# Designing a minibinder against a MORN repeat variant

How can a small protein grip a sheet on which oily rings lie side by side with acids and bases? It must cover the rings without stranding a charge or crowding the surface. Here an 86-residue minibinder faces that problem on a MORN repeat variant from Candidatus Izimaplasma bacterium HR2. All structures and binding effects described here are computed predictions, not measurements.

Target sequence: MKLKGIDLIGEYTIKYFDDYLEILDENNNRIYYENSYDYWTKREYDECNNEIYFENSDKYWFRKEFDKNNNQIYFEDSDRFWIKREFDKNNNEIYYENSRGIIIGNRPKEVKQYTVAELEKLLNQKIEIIAES

Starting binder: MEKEGIEFDEKDLKEIGEIEIGDYTVYVLYSEKKDKFLASIAKKGSPVPLAPAFSNLDRLRGFLNEEDFQEFFKFYKKVVEEYKKR

Structure prediction before any mutation:
């Protein structure tokens, strides 16, 4: 089946209406919409059914990334707008930054990683890494 | 990129609607000079917008889940229709 905006692979359900059609994946997420006026949208979902990608026939797109608790930690669209977020262990947003220069909250300090040899050279001494019990 | 702060001409933008959805307050704005409807969004209780006002409503999907976006869009259409009657 040829569609204006997507090539289908895998399992799907097509619903026909008078002026448009919809295509659903096996989890009933709408992955495609198309109407009689050459407008279409397509979406992709991760295994938790979070929307991770959107695109339409006007060449607008966005993508999202989620952490393991399904918090949105990244958004980016085709107009060069992006959002970065960080969450604490209780799923409270603690940091927000976007491409337009808005910054709210405190970003945790980036942790530098060293090999033992690199750290010994930096400290100019021998060190021993011990495991925490 | 940090100097690309918020760009609004607040004197040109008139708030014509406001709705609280989830943890946010979302505003419907109108520019008389540009004859254009815009949206703005802030965290609930905060006076500071999370982004400059924008006309592409799909950008709200970076803040709102799909259910909340559809709730806003229904409100947006109603507010715009009512404003155009004036």

Every mutation is in the binder. Each step is compared with the working design, the best so far.

## Step 1

Problem: In the binder's first helix, the G62 backbone hydrogen-bonds to target Q72 and R85, while F63 rests against target F81, I83 and Y96. What is the predicted consequence of G62→E with F63→L?

Solution: Greatly reduced binding, with no reliable pose. Glutamate may bring charge into a tight space, and leucine may cover the hydrophobic patch poorly, but their effects cannot be separated.

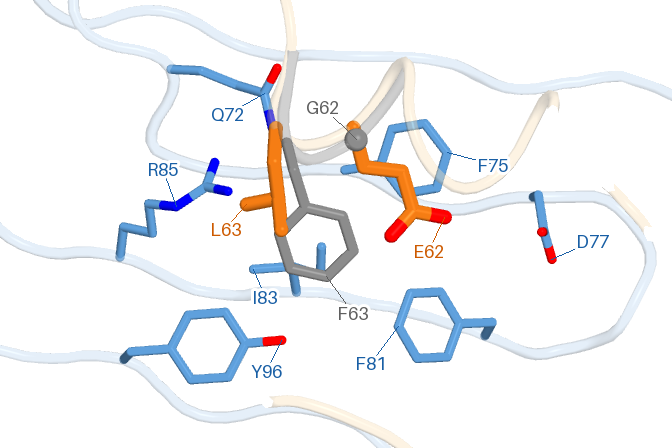
G62→E and F63→L, overlaid on the earlier pose near target Q72, F81, I83, R85 and Y96, with old side chains gray, new ones orange and target residues blue. Only one of the repeated predictions is pictured each time, with dashes for its possible hydrogen bonds; a bond that most other predictions lack is treated as absent in the text.

## Step 2

Problem: Binder loop residue N56 grazes target Y60 and D79, and F63 covers the hydrophobic patch. Is N56→D with F63→Y a predicted gain or loss?

Solution: Seemingly a large loss, and no dependable complex emerges. The new aspartate could repel target D79, or the tyrosine hydroxyl could fit badly.

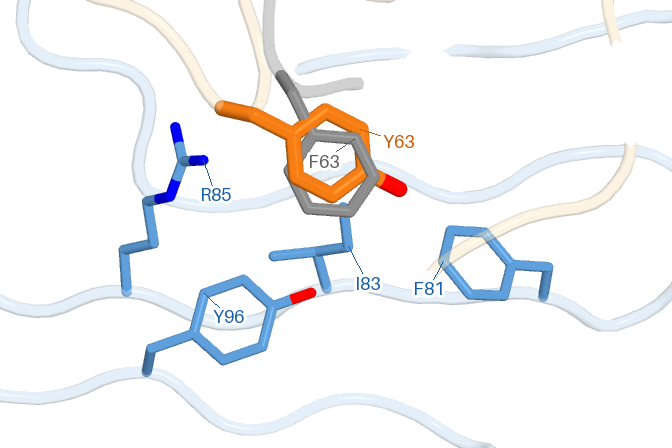
F63→Y beside target F81, I83, R85 and Y96.

## Step 3

Problem: Neither A39, in the binder's third strand, nor loop residue P47 keeps steady contact with the target. How does A39→G with P47→L look?

Solution: Poor: predicted binding deteriorates. The replacements make no lasting contacts either, so the interface offers no explanation. Adding glycine to a strand and removing a proline may loosen the binder's fold.

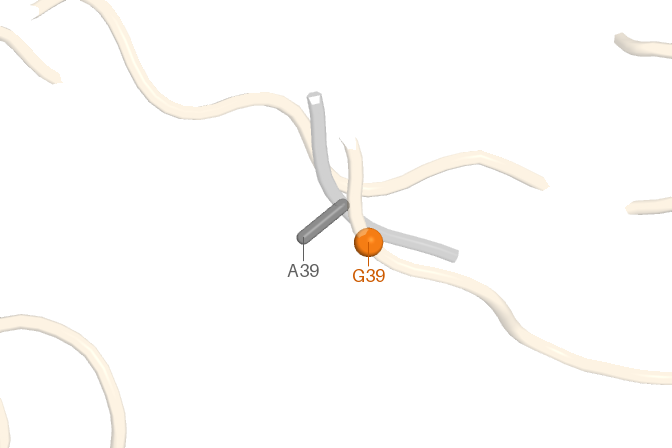
A39→G, with no target residue close enough to draw.

## Step 4

Problem: Binder F63 lies against target F81, I83 and Y96. Is predicted binding enhanced by F63→Y alone?

Solution: No, it is essentially unaltered, and F63 stays. Tyrosine retains target I83 and Y96 and hydrogen-bonds to Y96, but loses F81, apparently an even trade. This points to N56→D, alone or in combination, as the trouble in step 2.

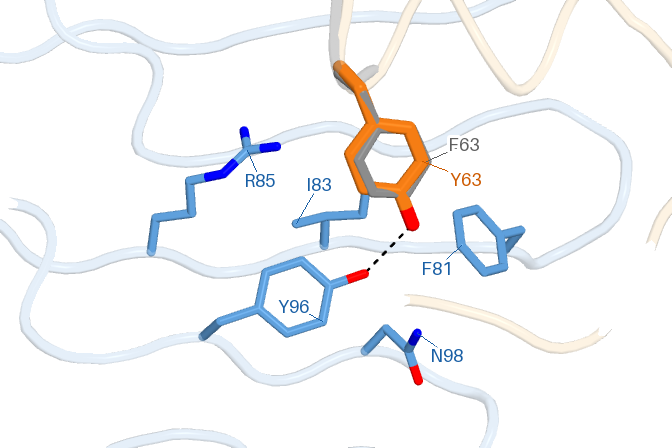
F63→Y among target F81, I83, R85, Y96 and N98.

## Step 5

Problem: Binder loop residue E4 has no steady target partner, while F63 sits on the hydrophobic patch. Should E4→K with F63→M bind worse than the working design?

Solution: Yes, far worse in the prediction, which yields no trustworthy pose. Flexible methionine may be a poor substitute for a flat ring, though the charge reversal could also contribute.

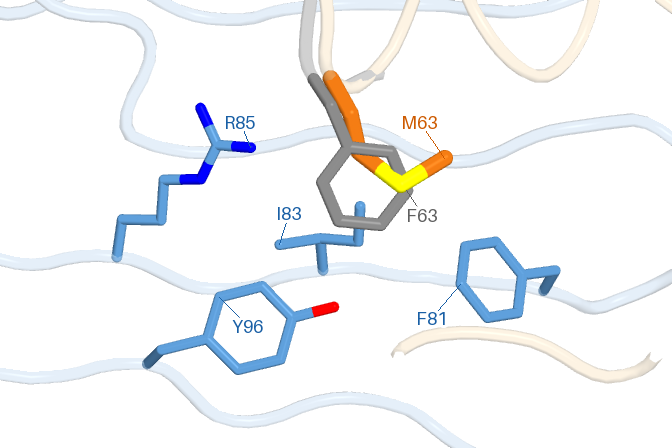
F63→M near target F81, I83, R85 and Y96.

## Step 6

Problem: Binder loop residue L50 leans on target Y96, and its backbone hydrogen-bonds to Y96 and N98. F63 also touches target Y96. Summarise the expected effect of L50→R with F63→K.

Solution: Sharply reduced predicted binding, with the placement left uncertain. Two oily side chains become cations, which are probably costly to bury against this patch.

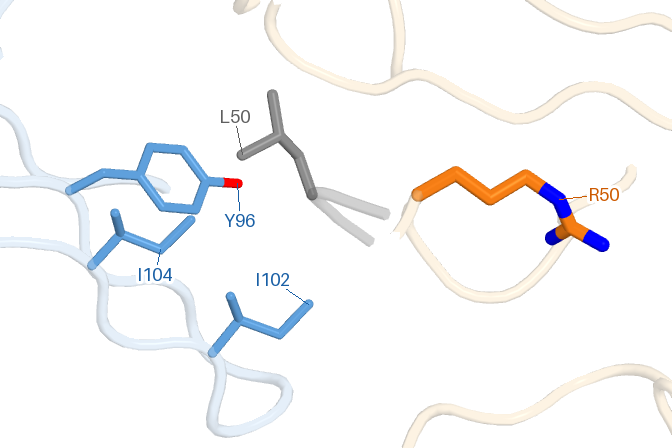
L50→R, overlaid on the earlier pose near target Y96, I102 and I104.

## Step 7

Problem: Binder K43, in the third strand, forms a salt bridge with target E93. In the following loop, L50 holds target Y96 and N98, and A51 touches target F81. Do K43→P, L50→Y and A51→S together make a gain or a loss?

Solution: A heavy predicted loss, without a credible pose. Proline cannot form the salt bridge and may distort the strand, tyrosine adds bulk, and serine puts a hydroxyl beside a ring. Any of these could be responsible.

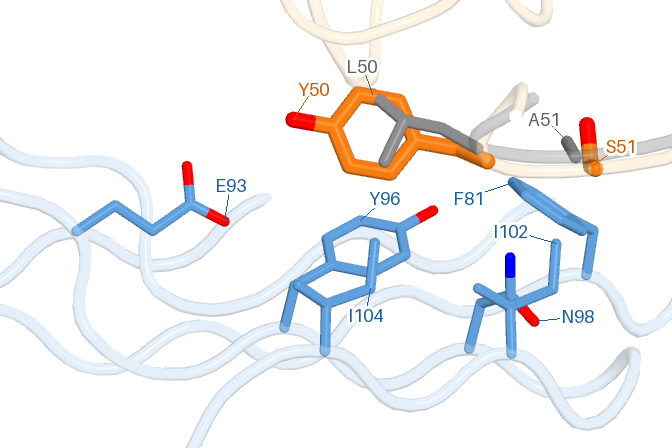
L50→Y and A51→S, overlaid on the earlier pose near target F81, E93, Y96 and N98.

## Step 8

Problem: Binder G62 meets target Q72 and R85 through backbone hydrogen bonds. How does G62→A look?

Solution: Promising: predicted binding improves, and A62 joins the working design. Both hydrogen bonds survive, and the methyl group now meets target F75. It probably fills a small gap while steadying the helix. Binder E66 also loses its unfavorable proximity to target E51.

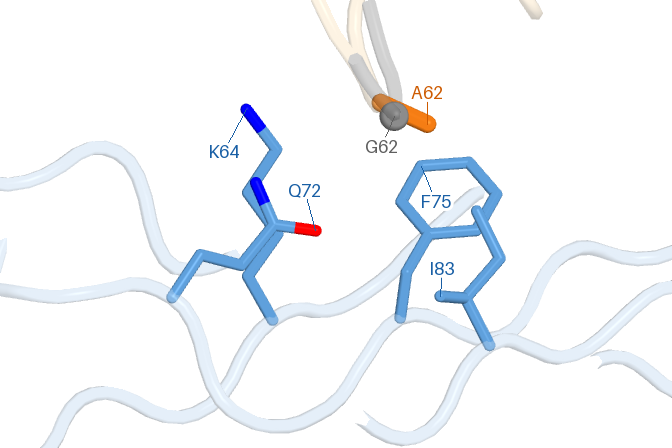
G62→A beside target K64, Q72, F75 and I83.

## Step 9

Problem: Binder loop residue P52 rests on target R100, while Q70, in the second helix, has no steady target contact. Does P52→M with Q70→E enhance binding?

Solution: Yes, the prediction improves, and both are carried forward. Neither new side chain holds the target, so the cause is unclear. Elsewhere, binder K3 gains a salt bridge with target D79, and the binder's R59 backbone hydrogen-bonds to target Y60, suggesting an indirect effect.

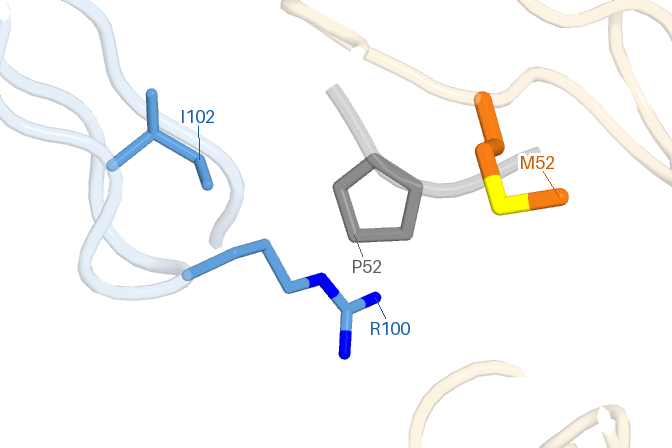
P52→M near target R100 and I102.

## Step 10

Problem: Binder S31, in the second strand, and M52 lack steady target contacts. D58, in the first helix, lies against target F54 and Y60. Should S31→H, M52→P and D58→W together bind worse than the working design?

Solution: No, they are predicted to bind better, and all three are kept. W58 still covers target F54 and Y60 and adds a hydrogen bond to target Y39. An indole plausibly suits these rings better than a carboxylate, though its share is not isolated. P52 regains target R100, and H31 makes no lasting contact.

Elsewhere, binder E7 forms a salt bridge with target R100, and binder R61 nears the like-charged target K64. The K3 and R59 contacts gained in step 9 disappear.

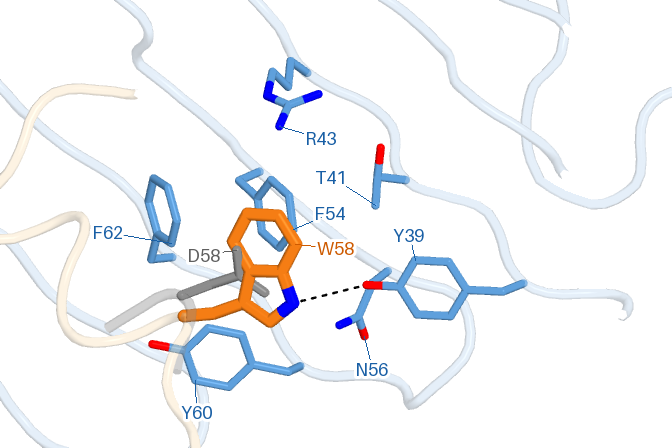
D58→W among target Y39, F54, Y60 and F62.

## Step 11

Problem: Binder E4 now brushes target D79, and L50 holds target Y96 and N98. What is the predicted consequence of E4→Y with L50→I?

Solution: Unaltered binding, so neither is adopted. Y4 reaches target R100 and G101, and I50 adds target I104 to leucine's contacts. Binder E7, however, loses its salt bridge with target R100, which may cancel the gains.

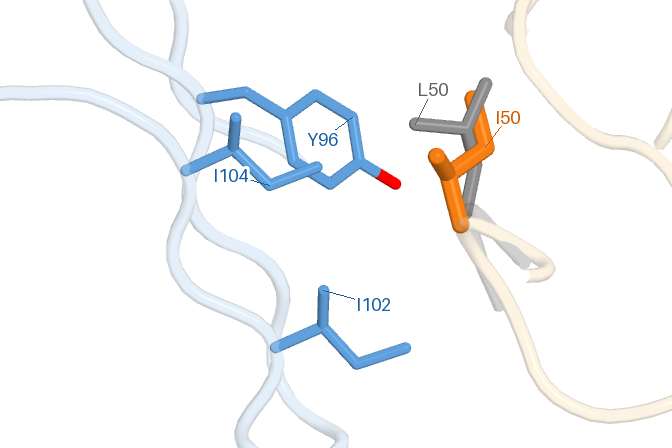
L50→I beside target Y96, I102 and I104.

## Step 12

Problem: Binder loop residue G5 only skims target D79. Is G5→D a predicted gain or loss?

Solution: Seemingly neither, and glycine stays. The aspartate finds no steady partner, so it probably sits in solvent, where its charge matters little.

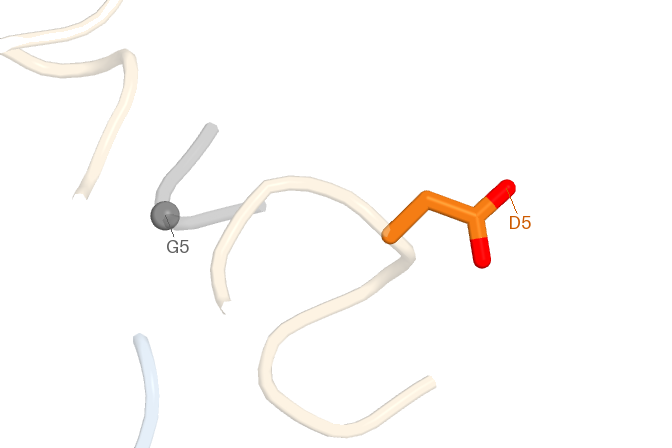
G5→D, with the old binder overlaid on the new pose and no target residue close enough to draw.

## Step 13

Problem: Binder R59, in the first helix, forms salt bridges with target D77 and D79 and lies on target F81, though near the like-charged target R100. How does R59→S look?

Solution: Poor: predicted binding deteriorates. Serine manages only a hydrogen bond to target D77. Binder F54 picks up target F81 and binder N56 shifts from target Y60 to D79, while binder E7 loses target R100. These adjustments apparently cannot replace a long cation that serves two acids and a ring.

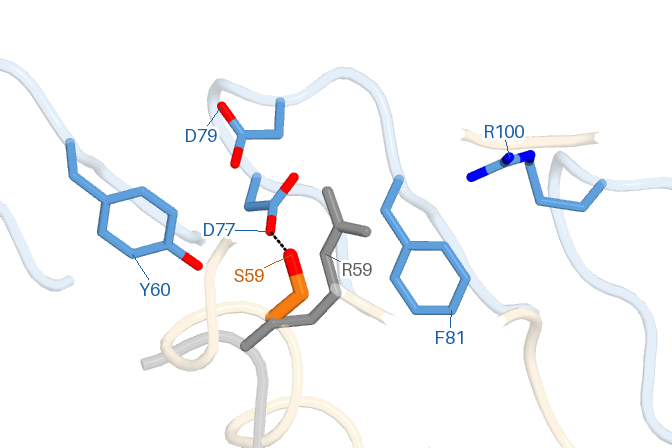
R59→S near target Y60, D77, D79, F81 and R100.

## Step 14

Problem: Binder L50 holds target Y96 and N98, F63 now touches target I83 and Y96, and E66, in the second helix, forms salt bridges with target R30 and R43. Do L50→I, F63→Y and E66→R together enhance binding?

Solution: No, predicted binding is diminished. I50 adds target I104 and Y63 hydrogen-bonds to target Y96, but R66 loses both salt bridges. The charge reversal is the likeliest cause, since the other two mutations appeared in neutral steps.

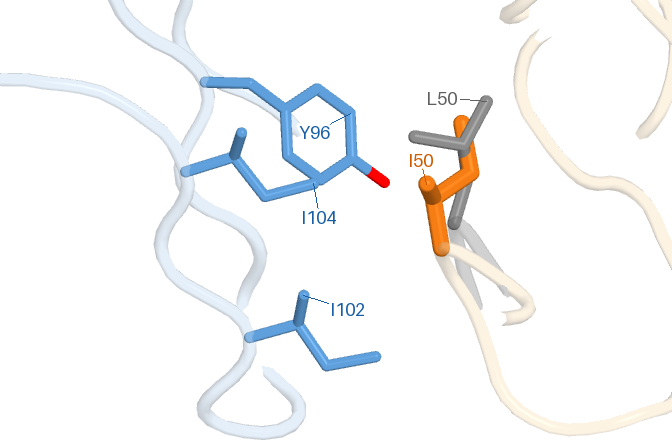
L50→I near target Y96, I102 and I104.

## Step 15

Problem: Binder loop residue E7 pairs with target R100, loop residue P49 grazes target I102, and A62 touches target F75 while hydrogen-bonding to Q72 and R85. Should E7→D, P49→L and A62→I together bind worse?

Solution: Yes, they are predicted to bind far worse. D7 and L49 keep their predecessors' contacts, and I62 adds target F81 and I83. However, binder F63 loses target I83, and W58 loses its hydrogen bond to target Y39. Isoleucine may wedge the helix out of place, although the other mutations are not cleared.

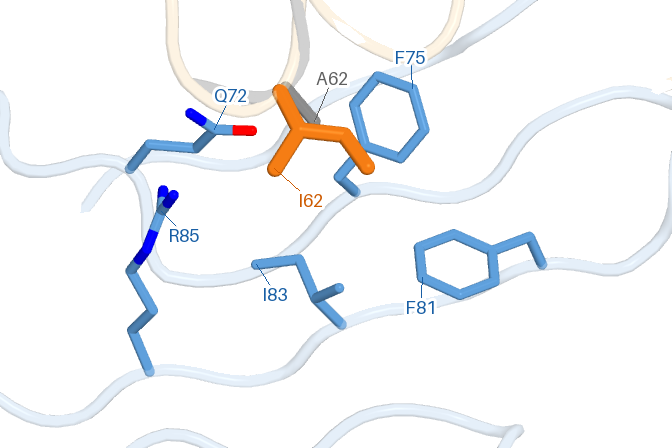
A62→I among target Q72, F75, F81, I83 and R85.

## Step 16

Problem: Binder P52 rests on target R100. Summarise the expected effect of P52→Q.

Solution: Predicted binding is unaltered, and proline stays. Glutamine gives up target R100, while the binder's R59 backbone regains its hydrogen bond to target Y60. Methionine accompanied the same exchange, so this position appears tolerant.

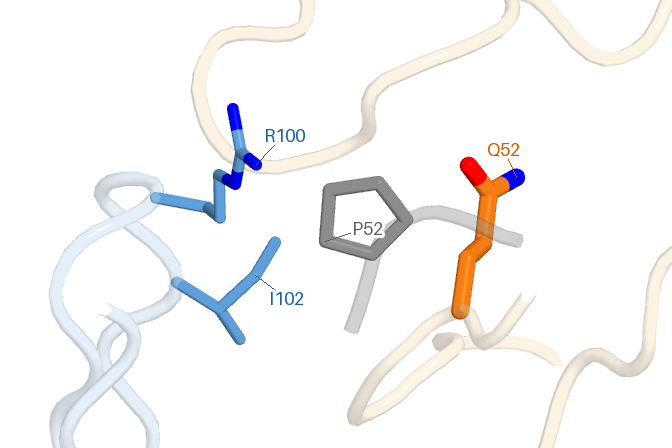
P52→Q near target R100 and I102.

## Step 17

Problem: Binder R59 engages target D77, D79 and F81, and F63 covers target I83 and Y96. Is R59→A with F63→Q a gain or a loss?

Solution: A large predicted loss. The pose shifts, and both replacements merely brush the target. Binder N56 trades target Y60 for D79, A62 reaches target I83, and E7 loses target R100. Removing the salt bridges and the ring together probably leaves the helix poorly anchored.

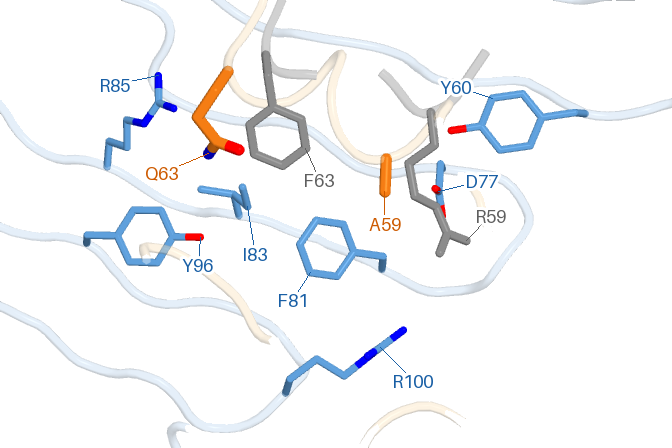
R59→A and F63→Q near target D77, F81, I83 and Y96.

## What the target wants

The best design is the one from step 10, carrying S31→H, D58→W, G62→A and Q70→E. It has a confidently modelled interface and is predicted to bind far better than the start.

Final binder: MEKEGIEFDEKDLKEIGEIEIGDYTVYVLYHEKKDKFLASIAKKGSPVPLAPAFSNLWRLRAFLNEEDFEEFFKFYKKVVEEYKKR

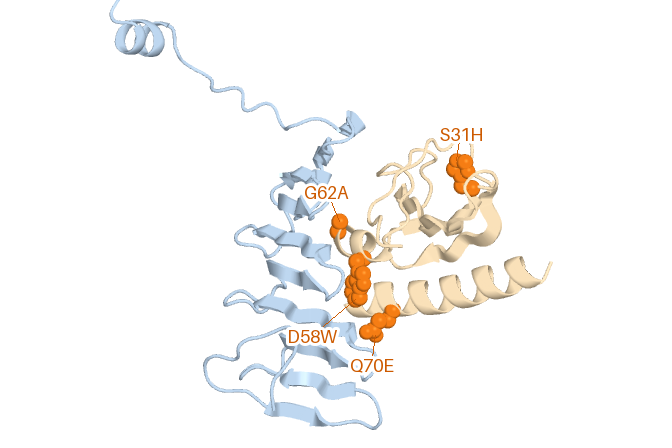
The whole final complex, with the target pale blue, the binder pale orange and side chains that differ from the start as orange spheres.

The predictions favor a first helix that matches the target's mixed chemistry. Binder position 63 suits phenylalanine or tyrosine against target I83 and Y96; every variant without a ring there fares far worse, though each carries other mutations. Position 62 favors a small alanine beside target F75, with backbone hydrogen bonds to Q72 and R85. Position 59 favors arginine for target D77, D79 and F81. Tryptophan at 58 appears to suit target Y39, F54 and Y60.

Around this core, the models favor leucine or isoleucine at binder position 50 against target Y96, and an acid at 66 facing target R30 and R43. Binder K43, R61 and E7 add salt bridges to target E93, E51 and R100, respectively, while positions 5 and 52 seem forgiving.

The predictions argue against shortening binder R59 and, less directly, against bulk or charge at 62, cations at 50, 63 or 66, and an acid at 56 near target D79. Mutations that may loosen the binder's fold also deserve caution, even away from the interface.